Substitutions in a Nanobody Facing the Ribosomal Protein eS6 of an Archaeon

The surface covered by this binder joins strand to loop. It offers backbone that can pair with a neighbouring chain, a few acidic side chains, one lysine, and an exposed methionine among polar neighbours. The target is the small ribosomal subunit protein eS6 from a Candidatus Diapherotrites archaeon, and the sequence shown may be one domain of it. The binder is a nanobody, a single antibody domain that makes contact through three loops (CDR1 to CDR3) and parts of its framework.

Target sequence: MNIIVSDPKTRKAHVKAVDTMPYQGMKLGQEVDLSEIGLDGYKGIITGGSDKTGTPMRVNFPGTGRKKLLIYPGVGFRDGEKGERKKRPLRGNVIANDIHQLNIKVTHAGSKSLDELLPAQPKEKKESKK

Starting binder sequence: QVQLQESGGGLVQAGGSLRLSCAGSGRDASFFKMAWFRQAPGKEREFVSSIQLDNGYAVYRDSVKGRFTIARDNAANAVYLQMNSLKPEDTAVYYCAALGLYGTYQYWGQGTQVTVSS

Residues are numbered sequentially along each chain, not by an antibody scheme. Every structure and every outcome here was computed; no binder was made or tested, so all statements about binding are predictions.

In the starting model, binder F32 and K33 (CDR1) met target M26 and E36, the lysine through a salt bridge. Binder Y57 (CDR2) lay over P22 and Q24. In CDR3, G103 paired backbone to backbone with D33, T104 rested against E31, V32 and K43, and Y105 contacted D33 and hydrogen-bonded to E36. From the framework, R61 formed a salt bridge with D40. Each candidate below carried two substitutions and was compared with the parent, the best design up to that point.

The first candidate was F32M+T104D, and it appeared in the modelling to impair binding to the target severely. F32 had covered target M26, and T104 had sat against E31, V32 and K43. Neither new side chain could be placed reliably. Aspartate brings a negative charge close to E31, which may have contributed, but the two changes cannot be separated. The parent stayed as it was.

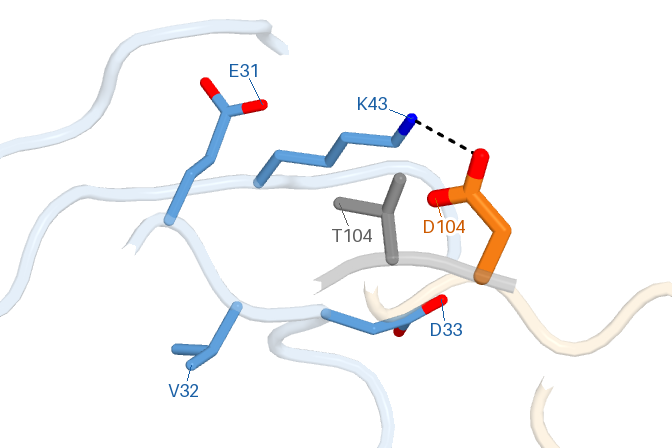
T104D in CDR3, near target residues E31, V32, D33 and K43; the old side chain is gray, the new one orange and the target's residues blue. Throughout, dashed lines are the polar contacts of just the one model drawn; only those that persist from model to model count as bonds in the text.

For the next candidate, G103P+T104S, the matter was simple: it was predicted to bind the target much worse. The backbone pairing between G103 and target D33 disappeared, and P103 lay against E31 instead. S104 kept only a faint contact with K43, while F32 gained one with Q24. Proline's rigid ring suits backbone pairing poorly, a likely part of the loss. The parent was kept.

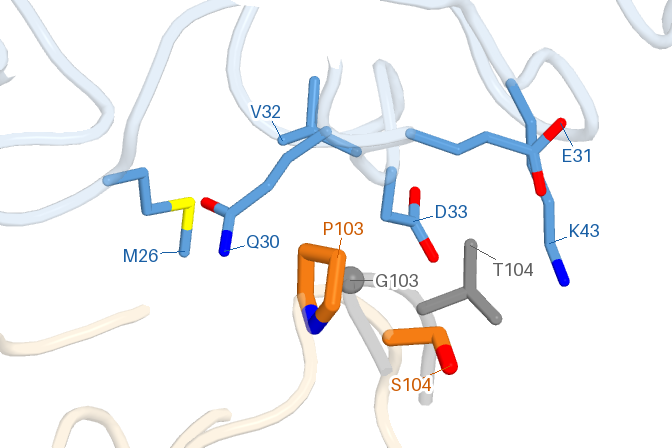
G103P and T104S in CDR3, with target residues M26, Q30, E31, V32, D33 and K43.

Y57L+Y102S left the binder's predicted hold on the target tighter than the parent's. Y57 had hydrogen-bonded to the backbone of target M21 and touched P22 and Q24; L57 lay against T20 and Q24. Y102 had no steady contact, and S102 only brushed Q30. Binder K33 also settled against E36, beside its salt bridge. Since a hydrogen bond was given up, the contacts do not plainly explain the gain. Both substitutions were carried forward in the new parent.

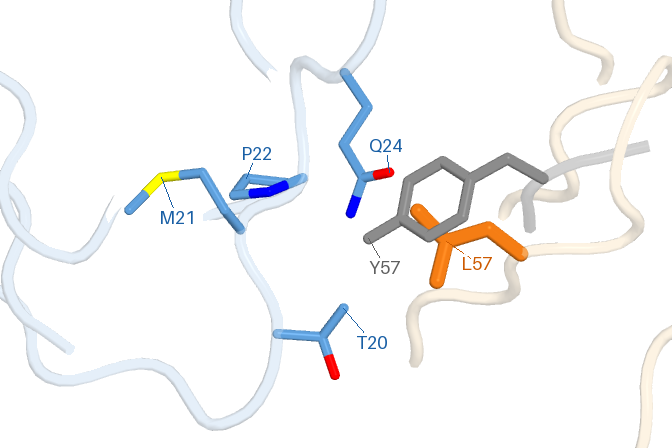
Y57L in CDR2, with target residues T20, M21, P22 and Q24.

As a variant of that parent, F32W+Y105H was a far weaker binder by prediction. W32 kept M26, added Y23, and hydrogen-bonded to the backbone of Q24. H105 still touched D33 but lost the hydrogen bond to E36, and T104 lost its contact with K43. The lost bond to E36 may have outweighed what tryptophan gained. The parent was unchanged.

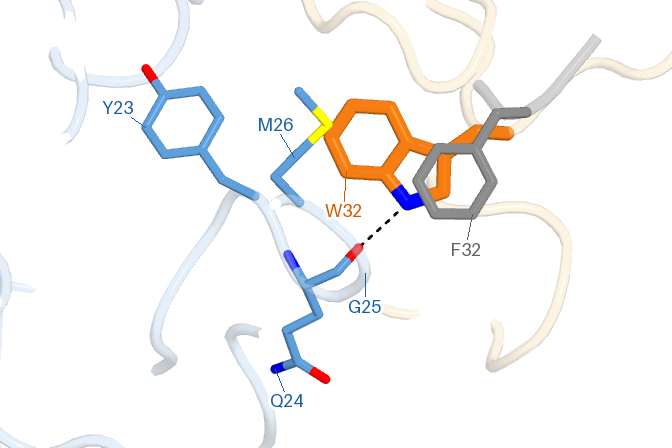
F32W in CDR1, with target residues Y23, Q24, G25 and M26.

K33E+S102R appeared, in the computed comparison, to impair binding strongly. K33 had held target E36 by charge and by contact, while S102 had only brushed Q30. Neither replacement had a dependable position. Glutamate at position 33 would set a negative charge facing E36, which probably repels it, though the arginine at 102 may also have done harm. Neither change was kept.

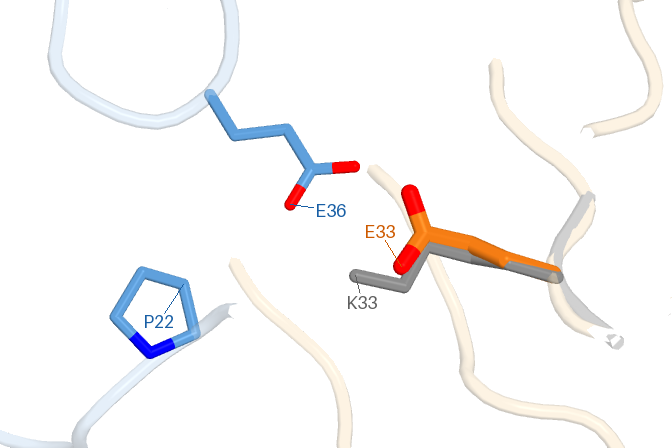
K33E in CDR1, laid onto the earlier design's pose, with target residues P22 and E36.

With K33R+L101V, the account is brief: the candidate was expected to bind the target worse. R33 preserved the salt bridge and the contact with E36, and added a hydrogen bond to the backbone of P22. L101 had made no steady contact, and V101 just reached Q30. Nothing in these contacts explains the loss. The parent remained.

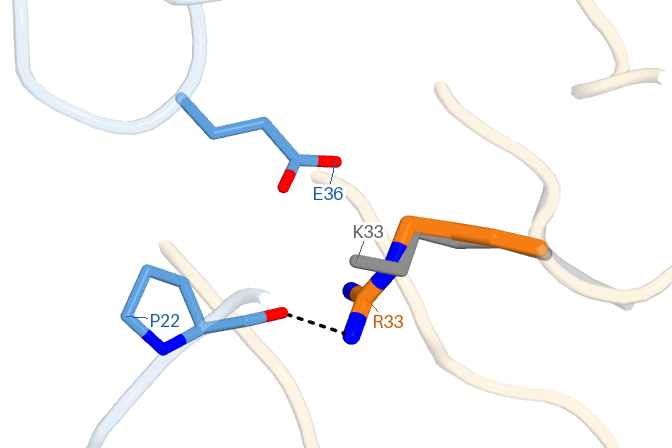
K33R in CDR1, with target residues P22 and E36.

S50Y+N55P left the modelled hold on the target about as it was in the parent. Y50 lay against E36, which S50 had only grazed, and P55 made fuller contact with Q24 than N55 had. Elsewhere, F32 let go of M26, K33 lost its packing against E36, and F37 exchanged S35 for D33, while E44 gained D40 and G41. Gains and losses may have cancelled. The parent was retained.

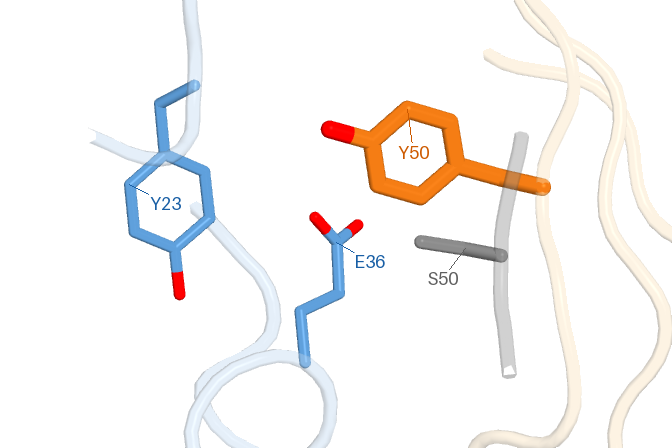
S50Y in CDR2, with target residues Y23 and E36.

As a variant of the same parent, S50A+G103L was a weaker binder by prediction. A50 gave up the light touch on E36. L103 lay against Q30, but the backbone pairing with D33 was gone. These two losses together offer a possible reason, without showing which mattered more. The parent did not change.

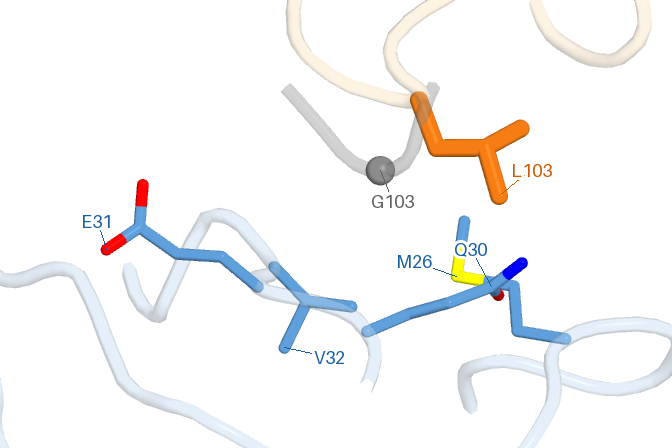
G103L in CDR3, with target residues M26, Q30, E31 and V32.

L101I+T104Y appeared to impair binding to the target in the predictions. I101 gained contact with G25 and a hydrogen bond from its own backbone to Q30. Y104 hydrogen-bonded to E31 and still touched E31 and K43, but it no longer met V32. With more contacts gained than lost, the list does not account for the result. Neither substitution was adopted.

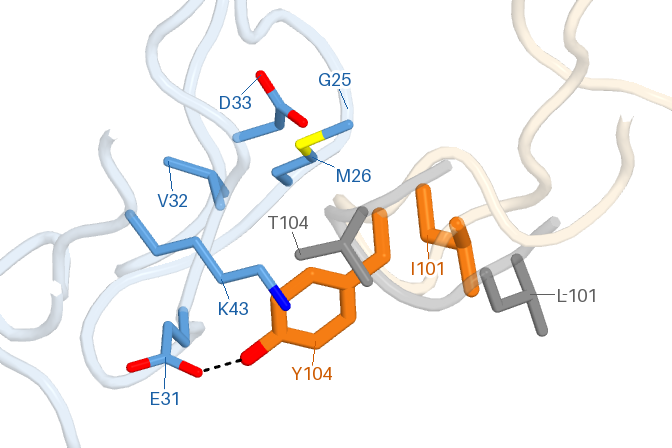
T104Y and L101I in CDR3, with target residues G25, M26, E31, V32, D33 and K43.

L99I+S102G came next, and the short version is that it was predicted to bind the target better. L99 had grazed M26, whereas I99 made no steady contact; G102 brushed Q30 just as S102 had. The direct contacts therefore give no reason for the improvement. Both changes were carried forward, joining L57. In this new parent, S50 was modelled with a hydrogen bond to E36.

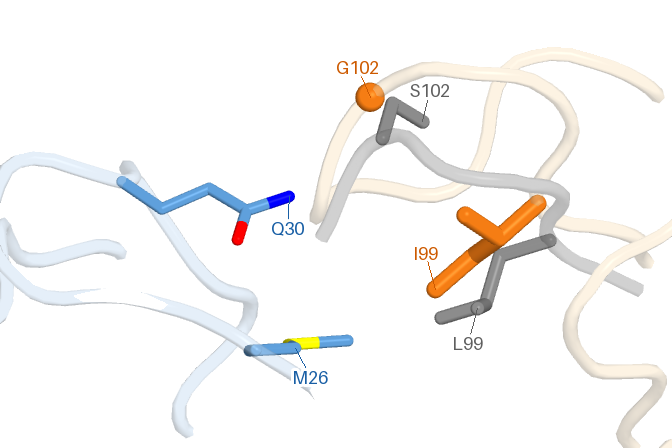
S102G and L99I in CDR3, with target residues M26 and Q30.

S50R+G103S left the binder's computed hold on the target much looser than the parent's. The parent had S50 hydrogen-bonded to E36 and G103 paired through its backbone with D33. Neither replacement could be located with any assurance. Arginine's charge is opposite to that of E36, so simple repulsion there is not the answer; its much greater size may be. The parent stood.

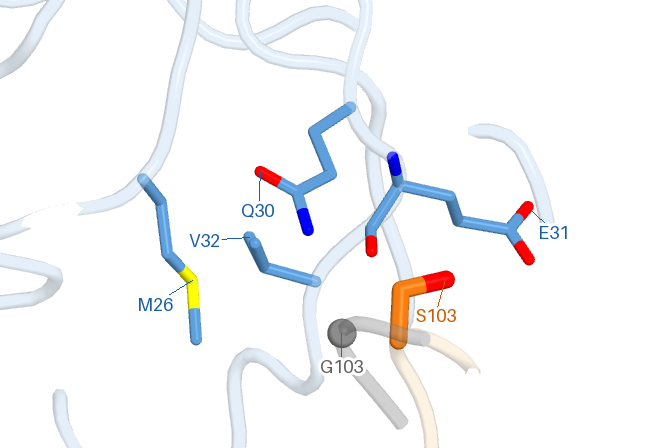
G103S in CDR3, laid onto the earlier design's pose, with target residues M26, Q30, E31 and V32.

As a variant of the parent, S50H+G103L was an equally effective binder by prediction. H50 kept the hydrogen bond to E36 and added contact with P22. L103 lost the backbone pairing with D33 but reached K27 and Q30. E44 and E46 gained contacts with D40, and E44 a hydrogen bond to the backbone of S111; F32 lost M26, K33 its packing against E36, and F47 its backbone hydrogen bond to D40. The exchange may have balanced out. The parent was kept.

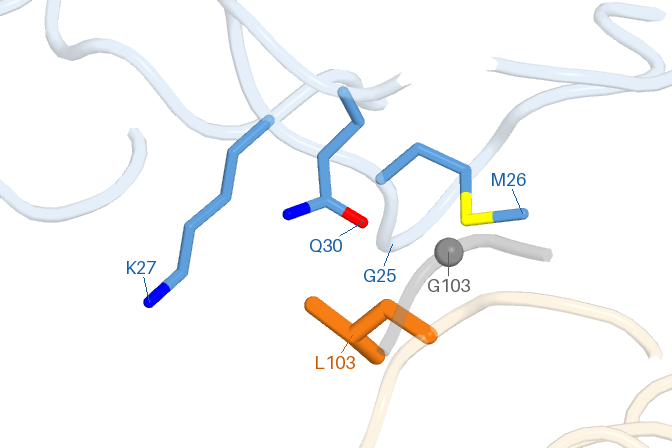
G103L in CDR3, with the old binder laid onto the new pose and target residues G25, M26, K27 and Q30.

S50T+Y105R appeared, as modelled, to impair binding to the target severely. T50 only grazed E36, and R105 found no steady partner where Y105 had met D33 and E36. The whole pose shifted: F32 moved from M26 to Q24, and F47 lost its backbone hydrogen bond to D40. Losing tyrosine's aromatic ring and hydroxyl may have loosened this region. Neither change was kept.

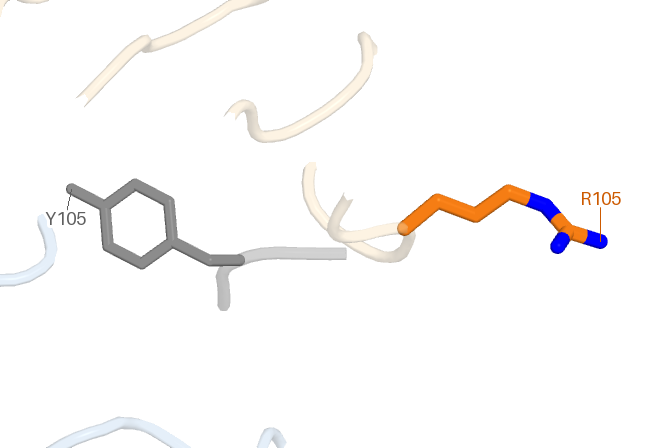
Y105R in CDR3, with the old binder laid onto the new pose and no target residue close enough to be drawn.

The result for T104Y+Y105R is quickly told: it was predicted to bind the target far worse. T104 had touched E31, V32 and K43, and Y105 had held D33 and E36. Neither new side chain settled into a trustworthy position. Arginine again lacked the aromatic ring and hydroxyl of Y105, a plausible contributor, though two neighbouring residues changed at once. The parent remained.

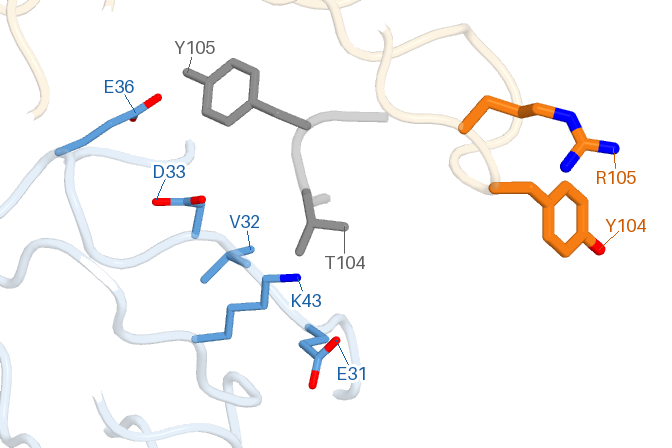
T104Y and Y105R in CDR3, laid onto the earlier design's pose, with target residues E31, V32, D33, E36 and K43.

F32I+S50Y left the predicted hold on the target much looser than the parent's. I32 only grazed M26. Y50 lay against E36 but without the hydrogen bond S50 had made, and V59 lost its own contact with E36. Isoleucine is smaller than phenylalanine and not aromatic, so it may cover the methionine less well. The parent was unchanged.

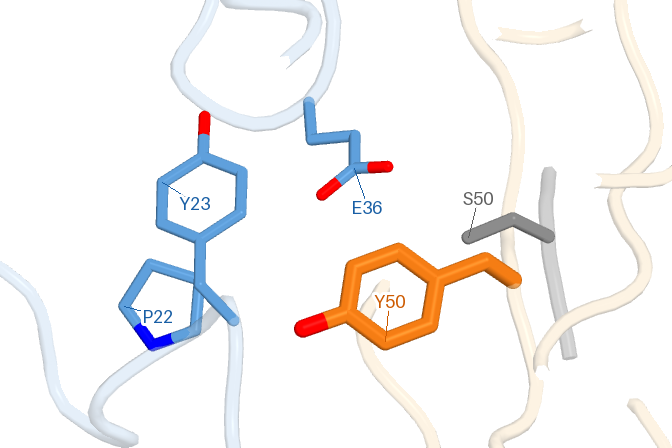
S50Y in CDR2, with target residues P22, Y23 and E36.

As a variant of the parent, N55S+L57Y was a weaker binder by prediction. It restored the original tyrosine at position 57, in a changed background. Y57 touched T20 but not Q24, S55 lost the faint contact N55 had made with Q24, and V59 came away from E36. Fewer contacts overall may explain the decline. L57 stayed in the parent.

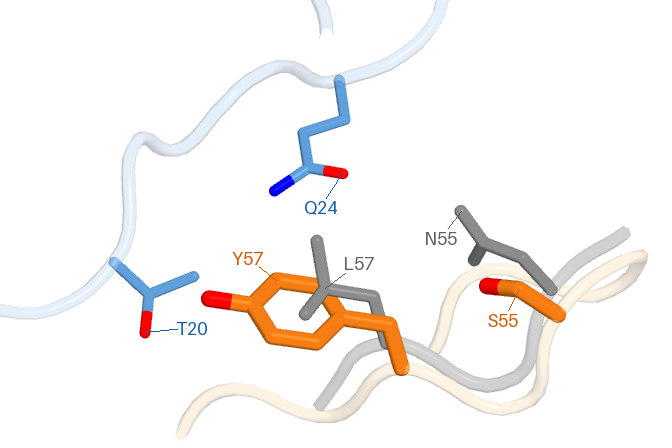
L57Y and N55S in CDR2, with target residues T20 and Q24.

G102H+G103M appeared to impair binding to the target, again by computation. H102 made no steady contact. M103 rested against M26 and Q30, but the backbone pairing of G103 with D33 was lost. The new side-chain contacts may not have repaid that loss. Both glycines were kept.

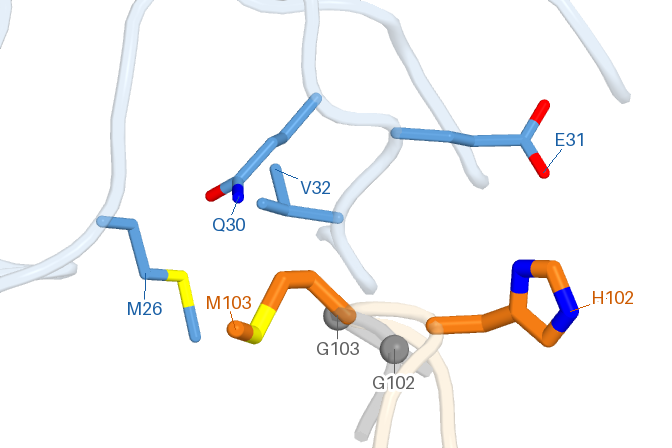
G103M and G102H in CDR3, with target residues M26, Q30, E31 and V32.

For K33M+T104I, the finding was plain: the candidate was expected to bind the target much worse. K33 had held E36 by salt bridge and contact, and T104 had rested on E31, V32 and K43. Neither replacement was placed reliably. Methionine has no charge with which to answer E36, a probable part of the loss. The parent stayed in place.

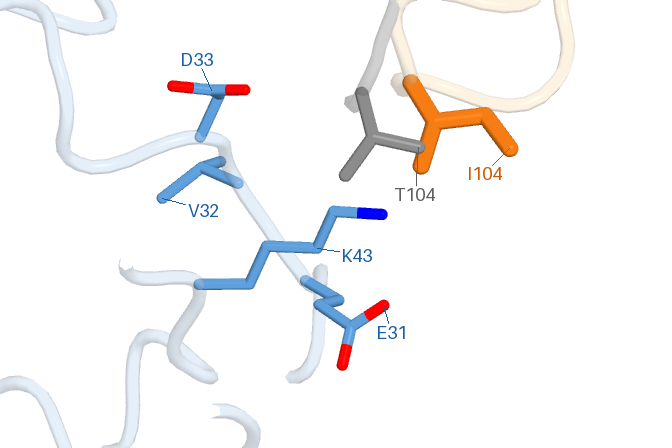
T104I in CDR3, laid onto the earlier design's pose, with target residues E31, V32, D33 and K43.

That was the last candidate. The best design overall was therefore the parent set by L99I+S102G, which differs from the starting binder by Y57L, L99I and Y102G. It was predicted to bind better than the start, with moderate confidence in its modelled interface.

Final binder sequence: QVQLQESGGGLVQAGGSLRLSCAGSGRDASFFKMAWFRQAPGKEREFVSSIQLDNGLAVYRDSVKGRFTIARDNAANAVYLQMNSLKPEDTAVYYCAAIGLGGTYQYWGQGTQVTVSS

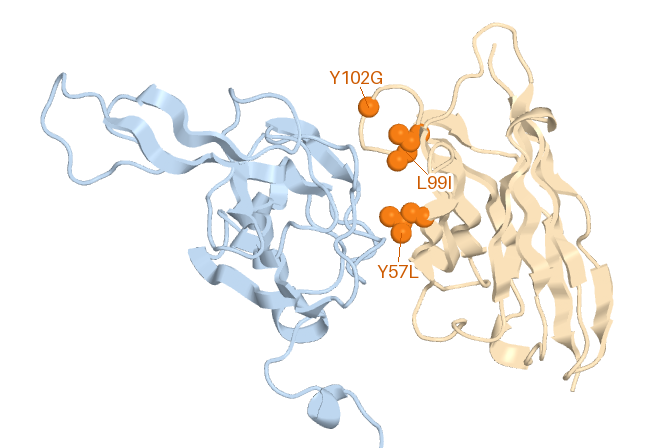
The whole final complex, with the target pale blue, the binder pale orange, and the side chains that differ from the start (L57, I99 and G102) as orange spheres.

What this target wants from a binder can be stated only as what the predictions favor, since every candidate changed two positions at once. At position 33 they favor a positive charge facing target E36: glutamate and methionine came with large losses, and arginine, which kept the salt bridge, with a smaller one. At 105 they favor tyrosine, which meets D33 and E36; histidine and arginine fared far worse. At 104 they favor threonine against E31, V32 and K43, as aspartate, serine, tyrosine and isoleucine all appeared in weaker candidates. At 32 they favor phenylalanine over M26, ahead of methionine, tryptophan and isoleucine.

Glycine at 103, paired through its backbone with D33, was the safest choice, although leucine there held level once, alongside H50. Position 50, near E36, seems to suit a small polar serine; histidine was tolerated in that same pair, while tyrosine gave mixed results. Leucine at 57, against T20 and Q24, was favored over tyrosine in both directions of exchange, each time with a second change present. The benefit of I99 and G102 remains unexplained by contacts. Above all, the predictions advise against placing negative charge opposite E36, giving up the tyrosine at 105, or assuming that added contacts must mean tighter binding.